# Side-chain edits in a minibinder against a PIN domain protein

The target is a PIN domain-containing protein from the TACK group of archaea.

Target sequence: MSVYDTRFFFEHYYSRDEETLKRTKTELRRRGRKYVSSVTIHEVYRLTLEKEGRAVAELRVSLLEKDFKVIPVDAELAKLSAELRHKYRIPMADSIIAATAKRLSAACVTDDPHLTRIKEIKTRWI

The starting minibinder, 64 residues long: DDEDMEELVRRVVEILEENPGDDEKAKRFIRKNASKKQSGRLLDMLAMLNTELRERLKLVEAQD

A model of the two together, with the target as the first chain:
Amino acid sequence: MSVYDTRFFFEHYYSRDEETLKRTKTELRRRGRKYVSSVTIHEVYRLTLEKEGRAVAELRVSLLEKDFKVIPVDAELAKLSAELRHKYRIPMADSIIAATAKRLSAACVTDDPHLTRIKEIKTRWI
Amino acid sequence: DDEDMEELVRRVVEILEENPGDDEKAKRFIRKNASKKQSGRLLDMLAMLNTELRERLKLVEAQD
Repeated sequence: MSVYDTRFFFEHYYSRDEETLKRTKTELRRRGRKYVSSVTIHEVYRLTLEKEGRAVAELRVSLLEKDFKVIPVDAELAKLSAELRHKYRIPMADSIIAATAKRLSAACVTDDPHLTRIKEIKTRWI
Repeated sequence: DDEDMEELVRRVVEILEENPGDDEKAKRFIRKNASKKQSGRLLDMLAMLNTELRERLKLVEAQD
């Protein structure tokens, strides 16, 4: 089980490094349940809206919703994320992604130091 | 101008969704309906999107 940091998708969509793209493609073929937070939906939509426009943003999010299980932020997840944010002084989006990984007992796919230093979760990168 | 480009992008995406992994109809639409300046940007975007959709088709075929 894996929860994907938004950074994974930004590398997959926009990396100019062939080795990185090979690794993101291999990761997408990996067996097992794949999850994203609804905050990652927000971030992919917002960046794509800025860079490519609404129609492309809608397309990318529709594909994410088909290929990943989207985890909403309910009150208990929000509280857990706030505790992690308070303890580690990390951005809110990172804290929500980390809380999602903790709740699911899933590895968080990230290379972001904000997430890799959180002791309560397991992280890996591609 | 920006609104015209936004509509062209919308139509290209629509055509590509109806024909996933096959950009020929979208290319024809661009040739018929876009100015020379608009066509360059639209073709670049189309190549990007077609690549993304073809990679997804491979993902679906790989079976989890």

The site is almost entirely helical. Target A55, V56, L59 and L63 form a nonpolar strip among the charged E52, R54, R60 and D67, while target H12, Y13, K25, L28 and R29 supply further surface. The binder meets the site with helices 1 and 3.

All structures and binding effects described here are computed, and none is measured experimentally.

## Variant 1: E55F

With E55F in binder helix 3, the complex is predicted to be more stable than at the start. Glutamate forms salt bridges with target K25 and R29, whereas phenylalanine rests against target H12, K25 and L28. Covering their rings and hydrocarbon segments seems to outweigh the lost charge pairs. The edit is carried forward.

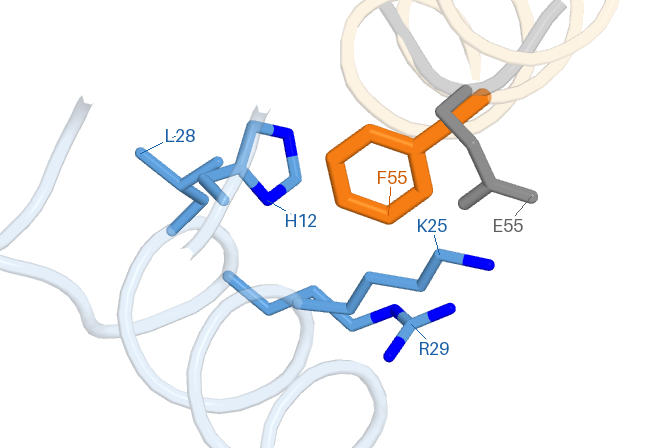
E55F, with the old side chain gray, the new one orange, and target H12, K25, L28 and R29 blue. Throughout, dashed lines are the polar contacts of just the one model drawn; the discussion ignores those that don't recur across predictions.

## Variant 2: V13F

If V13F were made in helix 1, predicted binding would fall far below that of the best design so far. Valine fits against target A55, V56 and L59; with phenylalanine, the binder cannot be placed reliably. The ring is probably too large for this space, and valine stays.

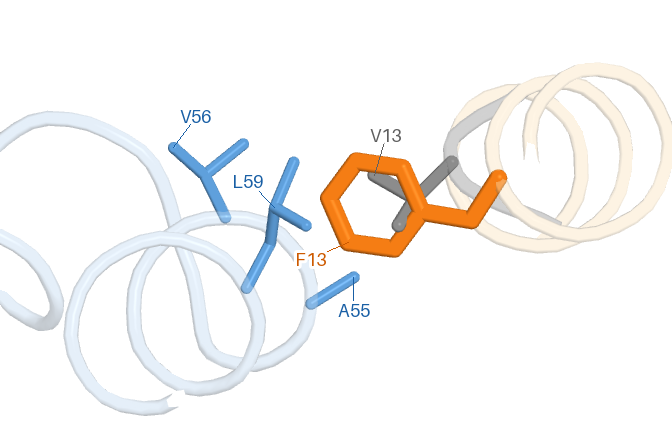
V13F beside target A55, V56 and L59.

## Variant 3: R10L

The edit is R10L, in helix 1, and predicted affinity drops sharply. Arginine lies against target A55, while the leucine variant has no dependable binding position. That modest contact does not explain so large a loss. Arginine remains.

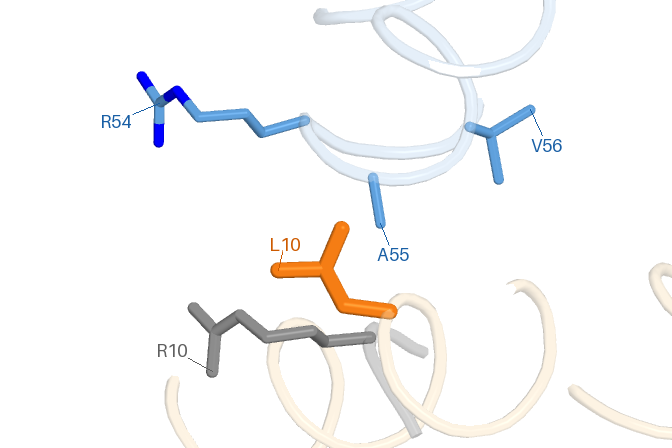
R10L laid onto the earlier design's pose, with target R54, A55 and V56.

## Variant 4: R56G

Assuming helix 3 acquires R56G, the complex is expected to be far less stable. Arginine contacts target L63 and forms a salt bridge with target D67. Glycine leaves the docking uncertain, plausibly because it removes both interactions and loosens the helix. The edit is dropped.

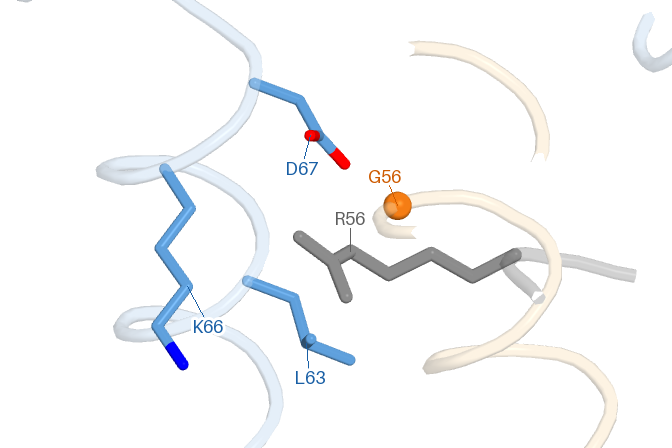
R56G near target L63, K66 and D67.

## Variant 5: E6I

Making E6I in helix 1 would severely compromise predicted binding. Glutamate pairs with the positive charge of target R54, which isoleucine cannot do. Losing that bridge may be why no convincing complex emerges. Glutamate stays.

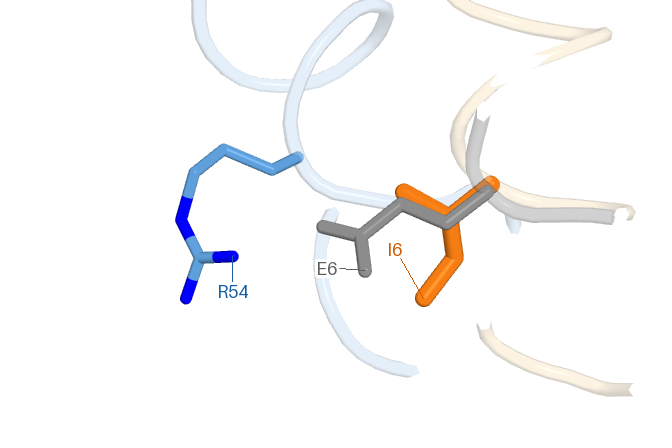
E6I overlaid on the earlier design's pose, beside target R54.

## Variant 6: E52Y

For E52Y in binder helix 3, computed affinity is much worse. The binder's glutamate touches target Y13 and forms a salt bridge with target R60. Tyrosine adds bulk and removes the charge, either of which could explain why the binder's placement becomes unreliable. The edit is set aside.

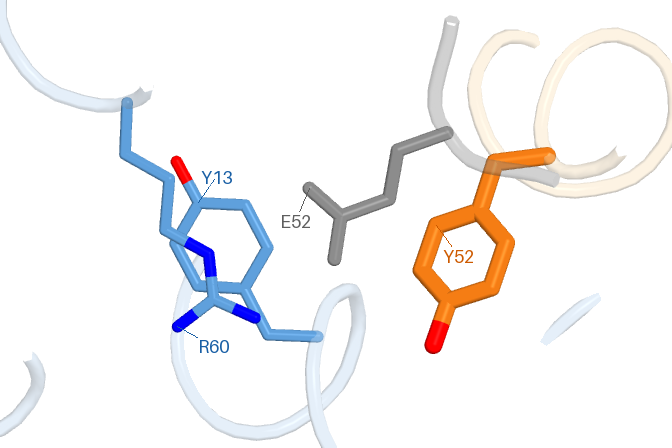
Binder E52Y superimposed on the earlier design's pose, with target Y13 and R60.

## Variant 7: V9K

Once helix 1 acquires V9K, the modelled complex is more stable. Valine only grazes target E52, A55 and V56, but the longer lysine donates a hydrogen bond to the backbone of target E52.

Other contacts shift too. Binder E6 gains hydrogen bonds to the backbone of target R54 and A55, and binder L49 reaches target L59, although binder V13 loses target V56. The benefit may come from this wider adjustment. V9K joins E55F in the best design so far.

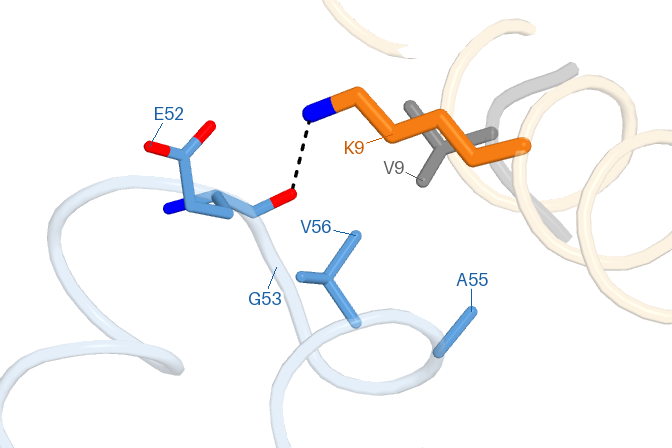
V9K with target E52, G53, A55 and V56.

## Variant 8: F55S

If F55S were made, predicted binding would suffer greatly. In the best design so far, this helix 3 phenylalanine lies against target H12, K25, L28 and R29. Serine yields no trustworthy arrangement, probably being too small and polar to cover that patch. Phenylalanine stays.

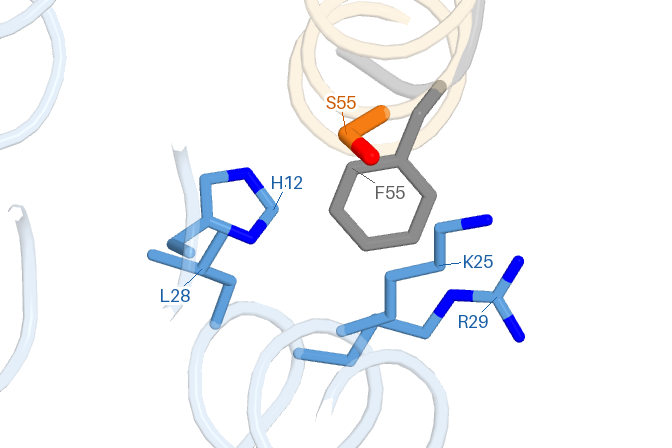
F55S among target H12, K25, L28 and R29.

## Variant 9: E6R

The edit is E6R, and expected affinity falls steeply. This helix 1 glutamate now sits against target G53 and R54 and hydrogen-bonds to the backbone of target R54 and A55. With arginine, the binding geometry is unresolved. Its side chain cannot accept hydrogen bonds from backbone NH groups and may repel target R54. The edit is dropped.

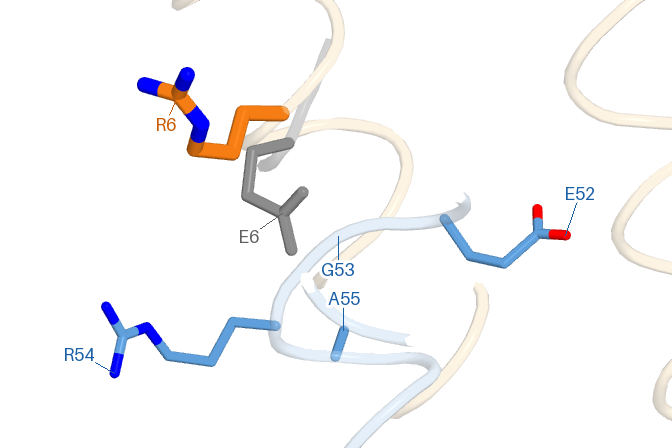
E6R near target E52, G53, R54 and A55.

## Variant 10: R56Q

With R56Q in helix 3, the complex is predicted to be much less stable. Arginine's contacts with target L63 and D67 give way to an uncertain placement. Glutamine suits helices but is neutral, which suggests that glycine's flexibility is not the whole explanation for variant 4. Arginine is retained.

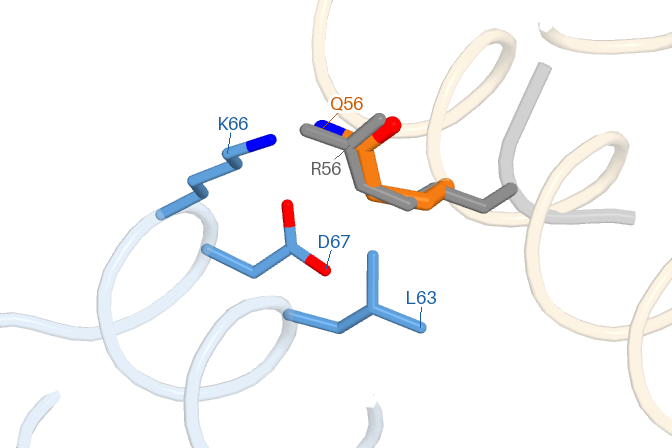
R56Q beside target L63, K66 and D67.

## Variant 11: R56K

Making R56K would badly weaken modelled binding. Lysine keeps the positive charge, yet gives no reliable complex. Arginine's longer reach and broad guanidinium group may be what let it touch target L63 while pairing with target D67. It stays again.

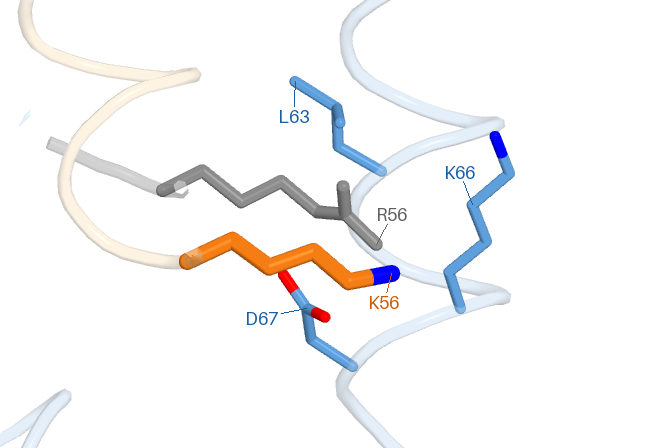
R56K with target L63, K66 and D67.

## Variant 12: K9N

For K9N in helix 1, predicted affinity is lower. Lysine's hydrogen bond to the backbone of target E52 disappears, and asparagine merely brushes target E52 and A55. Binder E6 also loses its backbone bonds to target R54 and A55, supporting the idea that lysine helps seat this end of the helix. Lysine is kept.

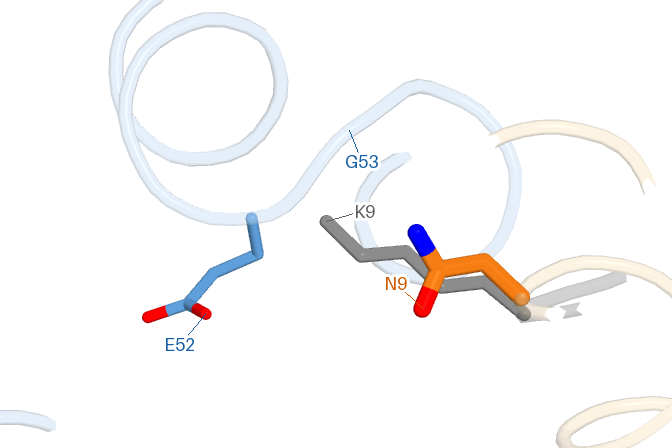
K9N next to target E52 and G53.

## Variant 13: F55Y

Assuming helix 3 acquires F55Y, the computed complex is far less stable. Of phenylalanine's partners, target H12, K25, L28 and R29, tyrosine keeps only L28. Binder R56 also loses its packing against target D67, as does binder L59 against target L28. The added hydroxyl may fit poorly and displace the helix. Phenylalanine remains.

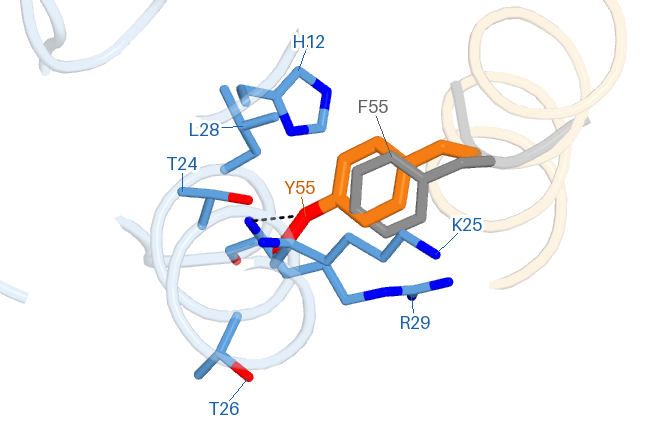
F55Y among target H12, T24, K25, T26, L28 and R29.

## Variant 14: R10I

If R10I were made in helix 1, binding would be expected to weaken. In this background, arginine and isoleucine both just skim target A55, so the contacts do not explain the difference. Together with R10L, it hints that this peripheral position prefers a charged or polar side chain. Arginine stays.

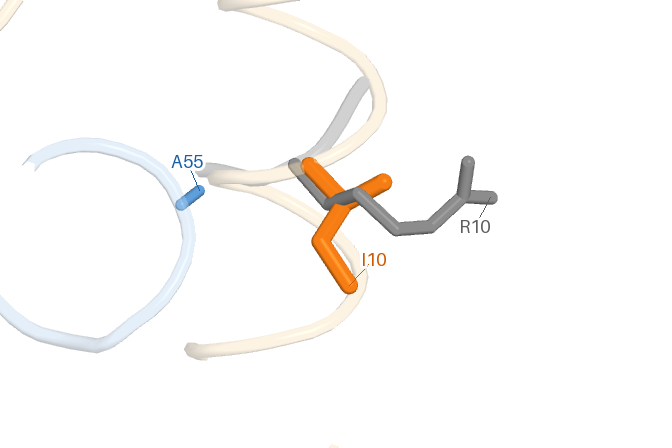
R10I beside target A55.

## Variant 15: E52Y

Binder E52Y recurs, now with V9K present, and predicted affinity is again far worse. Glutamate still contacts target Y13 and pairs with target R60, while tyrosine leaves the docking in doubt. The added hydrogen bonds from helix 1 apparently cannot compensate. The edit is dropped.

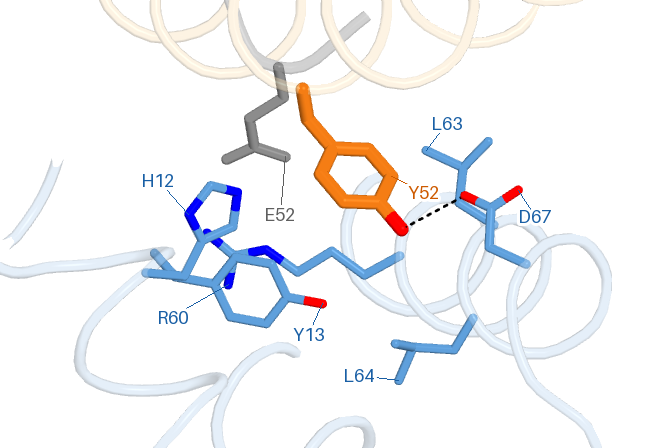
Binder E52Y with target H12, Y13, R60, L63, L64 and D67.

## Variant 16: K58E

With K58E in helix 3, the complex is expected to be more stable. Lysine has no lasting contact with the target, whereas glutamate forms a salt bridge with target R29. This likely helps by restoring an acidic partner for that arginine, which E55F removes. The edit is kept.

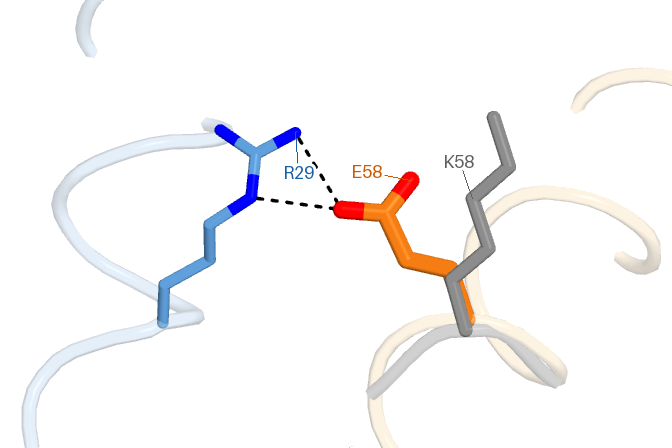
K58E beside target R29.

## The resulting design

Variant 16 is the overall best. It combines V9K, E55F and K58E, and its predicted binding is far better than that of the start, with a confidently modelled interface.

Final sequence: DDEDMEELKRRVVEILEENPGDDEKAKRFIRKNASKKQSGRLLDMLAMLNTELRFRLELVEAQD

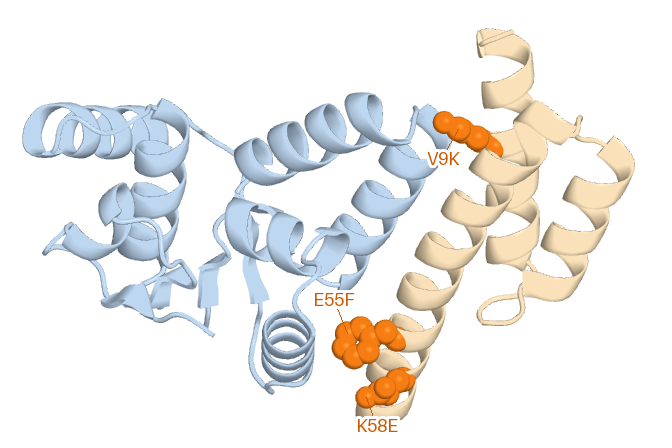
The final complex, with the target pale blue, the binder pale orange and side chains that differ from the start as orange spheres.

## What this target wants from a binder

On binder helix 1, the predictions favor glutamate at 6 and lysine at 9, which hydrogen-bond to the backbone on either side of target G53. They also favor arginine at 10 and a compact valine at 13, the latter against target A55 and L59.

On binder helix 3, they favor glutamate at 52 for target R60, arginine at 56 for target D67, glutamate at 58 for target R29, and phenylalanine at 55 for target H12, K25 and L28. Binder E17, M45, M48, L49 and L59 add packing, but their preferences are untested.

The predictions argue against a bulky ring at binder position 13, branched hydrocarbons at 10, shorter side chains at 9, polar groups at 55, and losing the acids at 6 and 52. Even conservative edits such as R56K and F55Y carry large predicted costs, so shape appears to matter alongside charge.